The target was a rhodanese domain-containing protein from Psittacicella.

Target sequence: MSRLQQVKTISIQEVTKLLDENANICLFDMRTEDEYIAAHIPGAVHLTAENFHEEAEHFDENTMIIFYCYRGNASKVQALDLMAQGVENVYSMDGGITAWAKEGYQLVTG

Starting binder: NSDIKVLTEDEVIEDVVKDLNEQYRETKESKEEAFEMFVRESFPLAGASPNPKILELIVEVVREKLGL

A model of the two together, with the target as the first chain:
Amino acid sequence: MSRLQQVKTISIQEVTKLLDENANICLFDMRTEDEYIAAHIPGAVHLTAENFHEEAEHFDENTMIIFYCYRGNASKVQALDLMAQGVENVYSMDGGITAWAKEGYQLVTG
Amino acid sequence: NSDIKVLTEDEVIEDVVKDLNEQYRETKESKEEAFEMFVRESFPLAGASPNPKILELIVEVVREKLGL
């Protein structure tokens, strides 16, 4: 029973690589709308039920669905919940936006 | 591949508890403040989640392990 519930995590280095390659990914920012507007990872979508469903219309079997939050904790729980519901190719970005910013990677506003 | 890891539910809980304890030690935030941020971020799809019981269970286990 518990062995069916697994989550994948992904490093910030791999996420930057996937973004640079224009890979088939969808990156969701789980933080508040105000936090997202103030600074977010380029290409990230602010996670709402509406935005998730809109993006999901374009997912295929190869789309990597990547969540991030402030420190990488809540995104693990979110990814676990989606995996339990049968959604595959879900990843939690390790260290969240805190680690991303600490490494000096680009952030955007809006 | 060290860039992608697979974690069990128990390993997720262990990682979260470890990080929240480190956040407490690294910042002026209390354990309660760190936990509350974690909770707030864990439920952005709460209204859209068809089965929030897994999220609620994990959050409660983390709270207990933090001693809150």

Every structure and outcome here was computed rather than measured, so each statement about binding rests on how a predicted interface scored.

## Candidate 1

E9W/S42Y/P50Y scored below the starting design. In helix 2, Y42 reached target V77 and Q78, where serine had made little contact, while W9 and Y50 simply kept their predecessors' partners, target L80 and Q85. The binder's loop lost its packing against target M30, L47 and A49, suggesting that the added bulk displaced it.

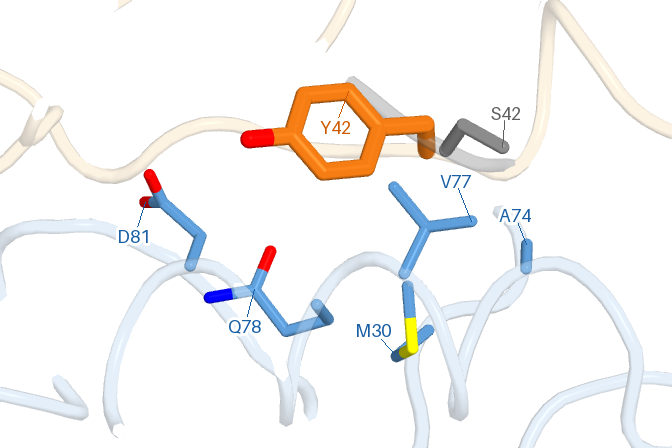
S42Y beside target M30, A74, V77, Q78 and D81, with the old side chain gray, the new one orange and target residues blue. Each close-up shows one of several predicted models, with close polar atoms joined by dashes; the text follows the consensus of the predictions, so the two can differ.

## Candidate 2

M37R/A48L/L55T ranked higher than the start and became the current lead. In helix 2, R37 kept methionine's contact with target Y70 and added a salt bridge to target E35. In the loop, A48 had rested on target A49; the longer leucine reached the hydrophobic target residues L47 and F52, and its backbone hydrogen-bonded to target Q85. In helix 3, T55 kept target V77 but gave up D81. Both the charge pair and the added packing plausibly helped, though neither was isolated.

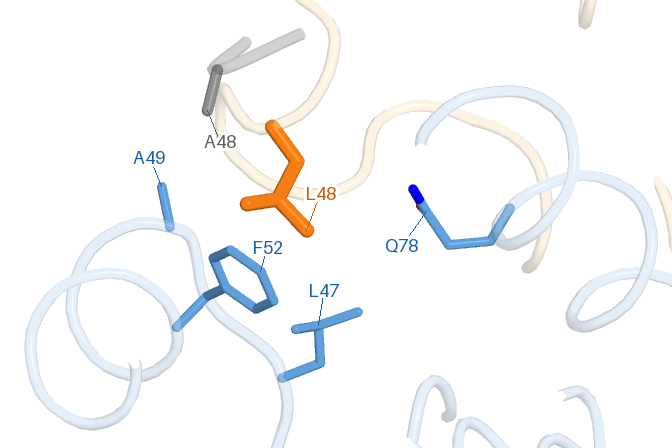
A48L beside target L47, A49, F52 and Q78.

## Candidate 3

K5I/T8M/A46S was predicted to be harmful. K5, in the binder's strand, had made a backbone hydrogen bond with target T9; I5 instead lay against target A84. M8 spread across target Q6, V7, L80 and M83, where threonine had only grazed Q6, and S46 in the loop added little. The strand apparently shifted, trading backbone pairing for hydrophobic contact.

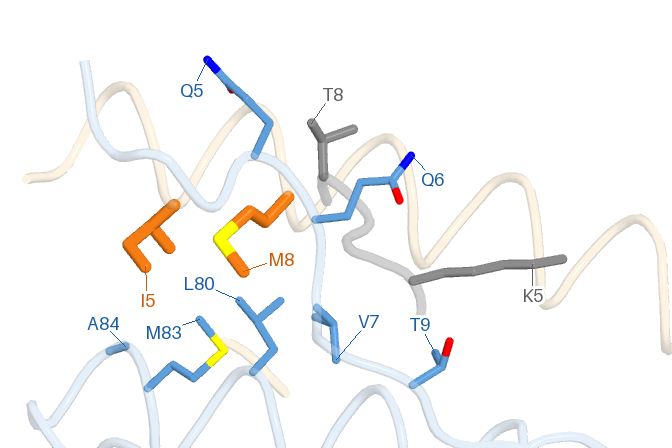
T8M and K5I with target Q5, Q6, V7, T9, L80, M83 and A84.

## Candidate 4

V12L/R37K/A46E scored level with the current lead and was not kept. In helix 1, L12 added target V7 to valine's contacts with K76 and L80. K37 retained its charge but held neither target E35 nor Y70, and position 46 still had no partner. A gain at 12 may have offset a loss at 37.

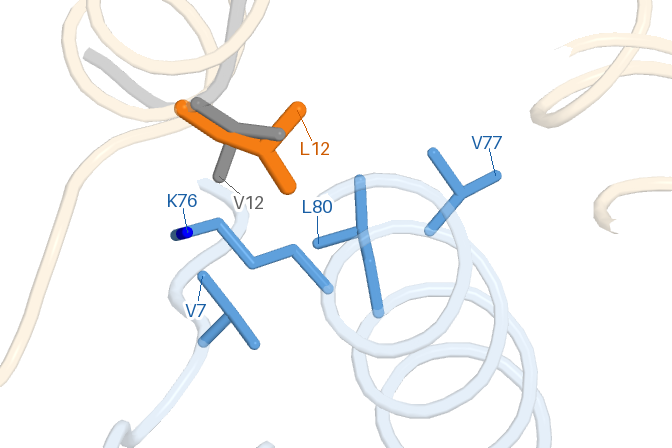
V12L among target V7, K76, V77 and L80.

## Candidate 5

Predicted affinity was lower with V12Y/R37V. Y12 reached target V7 but lost K76, as did the binder's L7, so the ring may have been too bulky there. V37, short and uncharged, gave up both of arginine's contacts, and the bridge from binder E26 to target R71 also went.

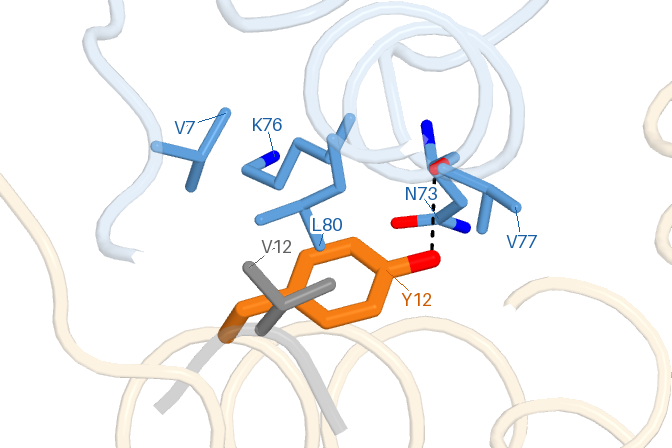
V12Y among target V7, N73, K76, V77 and L80.

## Candidate 6

I4E/V12I left the ranking about unchanged, and the current lead stayed. I12 added target V7 while keeping K76 and L80. In the strand, E4 retained target Y91 but exchanged the hydrophobic I10 for K8, and binder D3 lost its backbone bond to target S11. Better helix packing may have been cancelled by a looser strand.

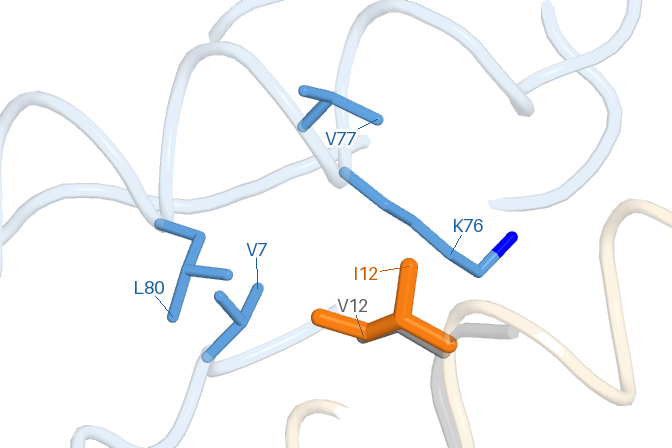
V12I among target V7, K76, V77 and L80.

## Candidate 7

E26G/R40S/K53R was predicted to be harmless but was not adopted. Glycine removed the helix 1 salt bridge to target R71. R40 had only brushed target T32, and neither residue at 53 engaged the target. The bridge seemed dispensable, perhaps because binder D19 also paired with target R71.

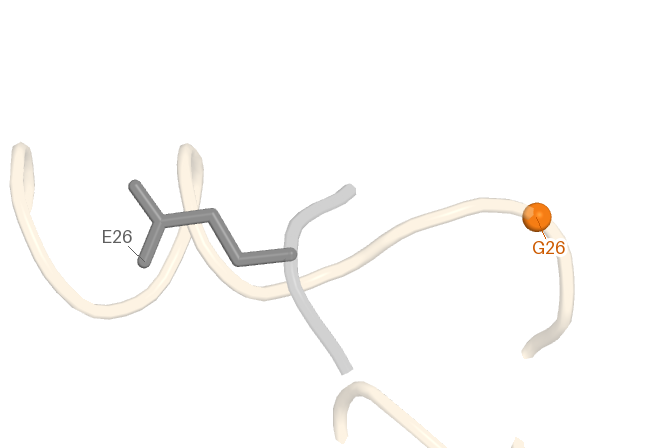
E26G, with the old binder laid onto the new pose and no target residue near enough to draw.

## Candidate 8

L7F/E26L/A46M ranked lower than the current lead. F7 kept the strand's backbone bond to target V7 and its packing on T9 but lost K76, while binder I4 came off target I10. L26 lost the bridge to target R71, and M46 scarcely reached target A49. Since losing that bridge had been tolerated before, a poorly fitting ring at 7 was a reasonable suspect.

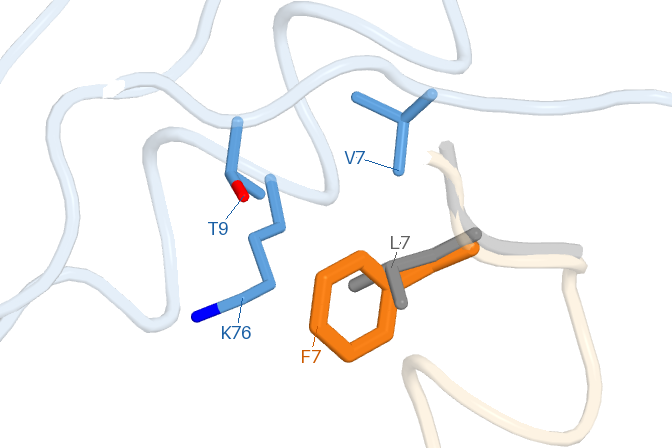
L7F beside target V7, T9 and K76.

## Candidate 9

I4E/V6R/L48A scored about the same as the current lead, which was retained. E4 again left target I10 for K8, this time hydrogen-bonding to target Y91, and binder D3 lost its bonds to target S11. R6 kept target Q6 but brought its positive charge near target K8. A48 shed all of leucine's contacts. The contacts did not explain why this cost so little.

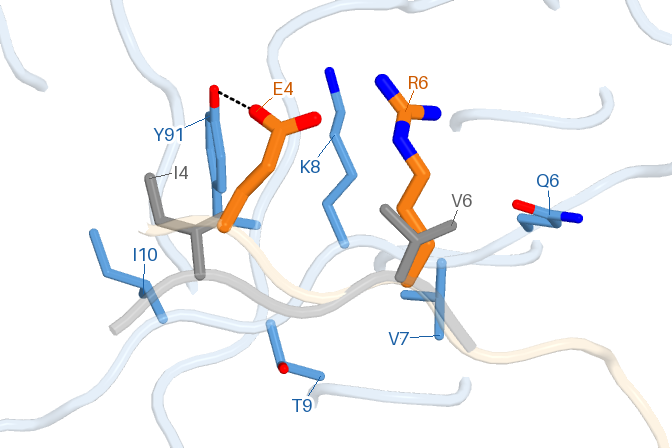
I4E and V6R with target Q6, V7, K8, T9, I10 and Y91.

## Candidate 10

D10Q/V16T, both in helix 1, was predicted to be neutral and was not carried forward. Position 10 had no target contact before or after. Threonine, close to valine in shape, sat against target N73 just as valine had, and its hydroxyl gained no bond to the target.

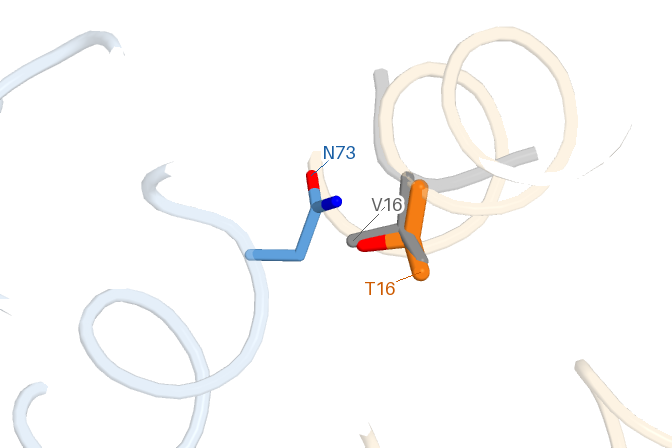
V16T beside target N73.

## Candidate 11

E11Q/V12I was predicted to stabilize the complex and became the current lead. Isoleucine's extra carbon again reached target V7 while preserving contact with K76 and L80. Farther along helix 1, E26 gained a bridge to target K102 and T27 settled against target Y70. These gains had also appeared in candidate 6, but now the strand kept its pairing. Position 11 made no contact either way, which pointed toward I12, although removing a negative charge could also have mattered.

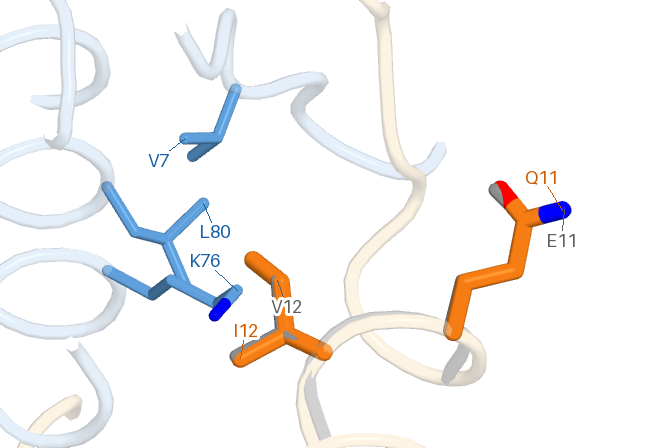
V12I and E11Q with target V7, K76 and L80.

## Candidate 12

Q23E/I54V/T55P scored below the new lead. In helix 1, E23 added a salt bridge to glutamine's packing on target R71. In helix 3, V54 and P55 kept target L80 and V77, respectively, and both touched target D81, which lost its hydrogen bond from binder S49. The recent contacts with target K102 and Y70 also disappeared. Proline may have disturbed the junction of loop and helix, or the extra acid may have unsettled helix 1.

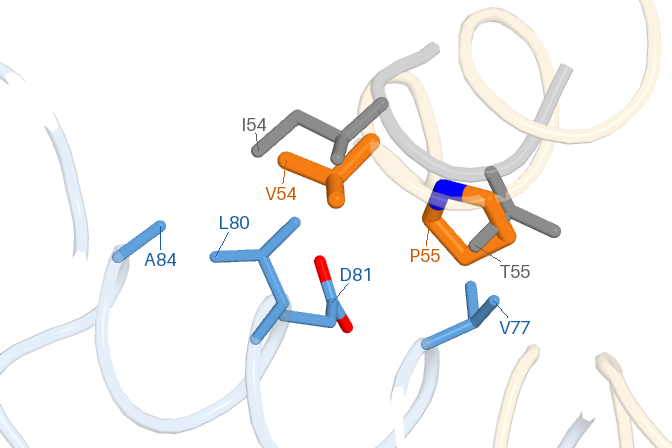
I54V and T55P with target V77, L80, D81 and A84.

## Candidate 13

T8L/S42A ranked far lower than the current lead. T8 had grazed target Q5 and Q6, whereas L8 had no lasting contact; A42 remained loosely near target A74 but left V77. Binder D3 lost its hydrogen bonds to target S11. These changes hardly explained so large a fall, though both swaps removed hydroxyls that might have supported the binder's own shape.

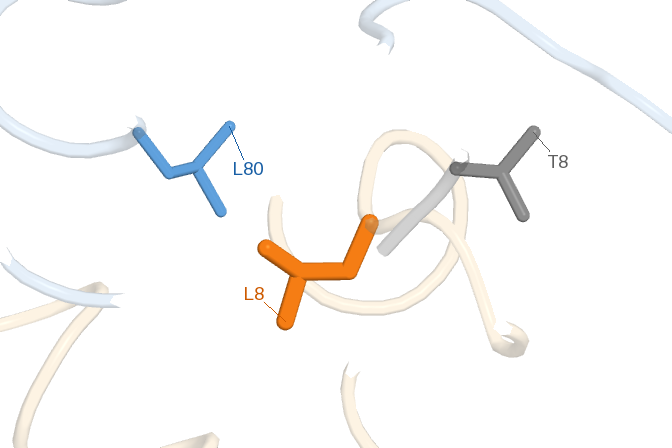
T8L and target L80, with the old binder laid onto the new pose.

## Candidate 14

K5L/L7E/I12A was predicted to destabilize the complex. Positions 5 and 7 kept their backbone bonds, but E7 replaced leucine's packing on target T9 and K76 with a salt bridge to K76. A12 was too short to do more than graze target V7, K76 and L80. The new charge pairing apparently could not make up for the lost hydrophobic packing.

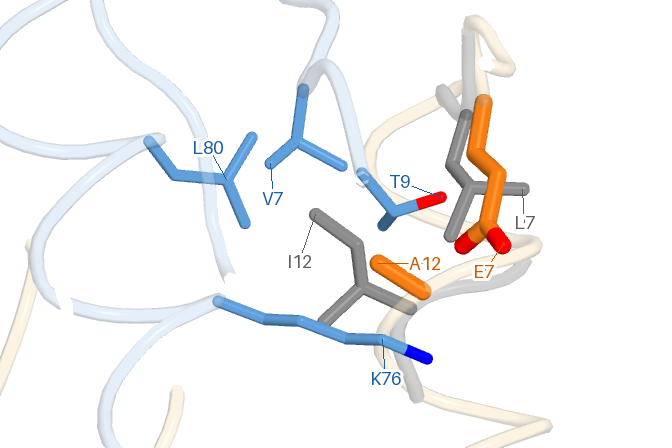
L7E and I12A with target V7, T9, K76 and L80.

## Candidate 15

With I4E/Q23E, predicted affinity was far lower. E4 again abandoned target I10 for K8, and binder D3 lost its bonds to target S11. E23 bridged to target R71, but binder T27 left target Y70. I4E had twice appeared in neutral candidates, whereas both candidates containing Q23E fell. A third acid beside binder D19 and E26 may have been too much, although Q23E was never tested alone.

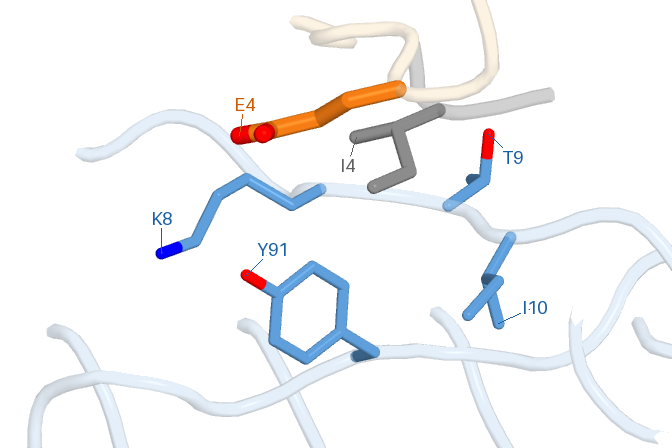
I4E beside target K8, T9, I10 and Y91.

## Candidate 16

N21L/S49E scored below the current lead. Position 21, in helix 1, touched the target in neither form. In the loop, S49 had hydrogen-bonded to target D81; glutamate, a poor partner for another acid, made no stable contact. The neighbouring L48 also lost target F52.

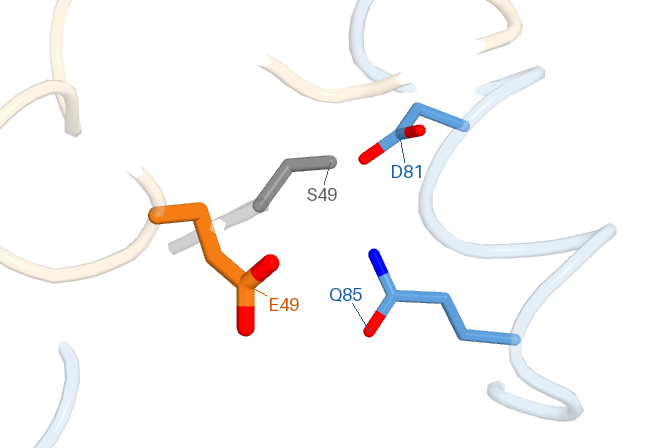
S49E with target D81 and Q85.

## Candidate 17

V16T/S49E ranked alongside the current lead without replacing it. T16 again preserved the contact with target N73. E49 lost the bond to target D81 and only brushed target A49, while binder L48 left target F52 and binder L45 gained target T48 and A49. Losing the serine bond was therefore tolerable here, so the previous drop may have involved N21L or a different settling of the loop.

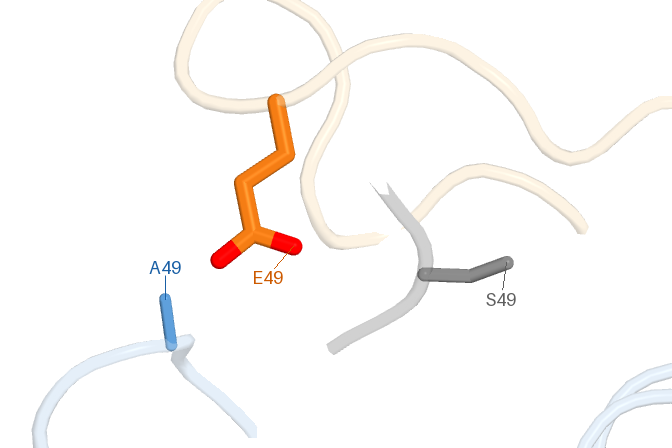
S49E and target A49, with the old binder laid onto the new pose.

## Candidate 18

K5A/L20A/E41K scored far below the current lead, and the binder could not be placed reliably, leaving its new contacts unknown. In helix 2, E41 had packed against target Y70 and hydrogen-bonded to its backbone, despite lying near target E35. K5 had paired with target T9 through the backbone, and L20 in helix 1 had only grazed target N73. Reversing the charge at 41 may have broken an anchor, or trimming L20 may have weakened the fold.

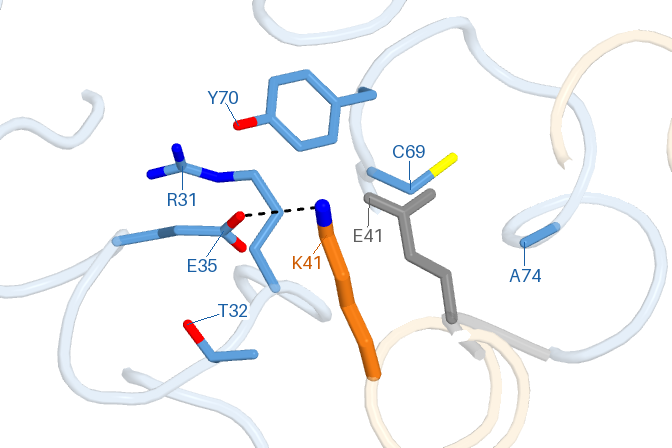
E41K with target R31, T32, E35, C69, Y70 and A74.

## The final design

Candidate 11 was the best overall. It carried E11Q/V12I/M37R/A48L/L55T and ranked far higher than the start, with a confidently predicted interface.

Final binder: NSDIKVLTEDQIIEDVVKDLNEQYRETKESKEEAFERFVRESFPLAGLSPNPKITELIVEVVREKLGL

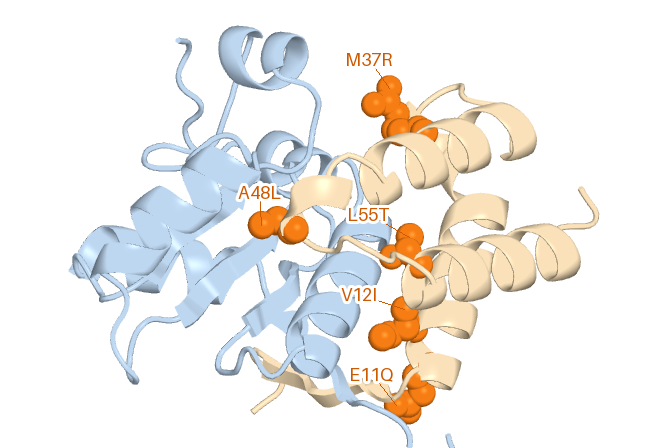
The final complex, with the target pale blue, the binder pale orange and side chains that differ from the start as orange spheres.

## What the predictions favored

The predictions favored a binder strand paired through the backbones of positions 3, 5 and 7 with target S11, T9 and V7. Aliphatic side chains accompanied it: I4 against target I10 and Y91, and L7 against target T9 and K76. Position 12 suited a medium hydrophobic residue, best represented by isoleucine, spanning target V7, K76 and L80. Candidates with tyrosine or alanine at 12, or phenylalanine or glutamate at 7, ranked lower.

Around target Y70, R71 and N73, the favored surface was more polar, with acids at binder 19 and 41, neutral glutamine at 23, and arginine at 37 reaching target E35. Binder F38, never varied, covered target A74 and V77, while the loop leucines 45 and 48 met the patch around target L47 and F52. The contacts of binder E26, R37, L48 and S49 could each be lost in a neutral candidate, so none appeared essential.

The combinations most clearly to avoid were T8L/S42A, I4E/Q23E and K5A/L20A/E41K, although no single swap could be blamed. Overall, the predictions favored modest gains in hydrophobic fit with the strand pairing preserved, while extra bulk or salt bridges did not pay when existing contacts were lost alongside them.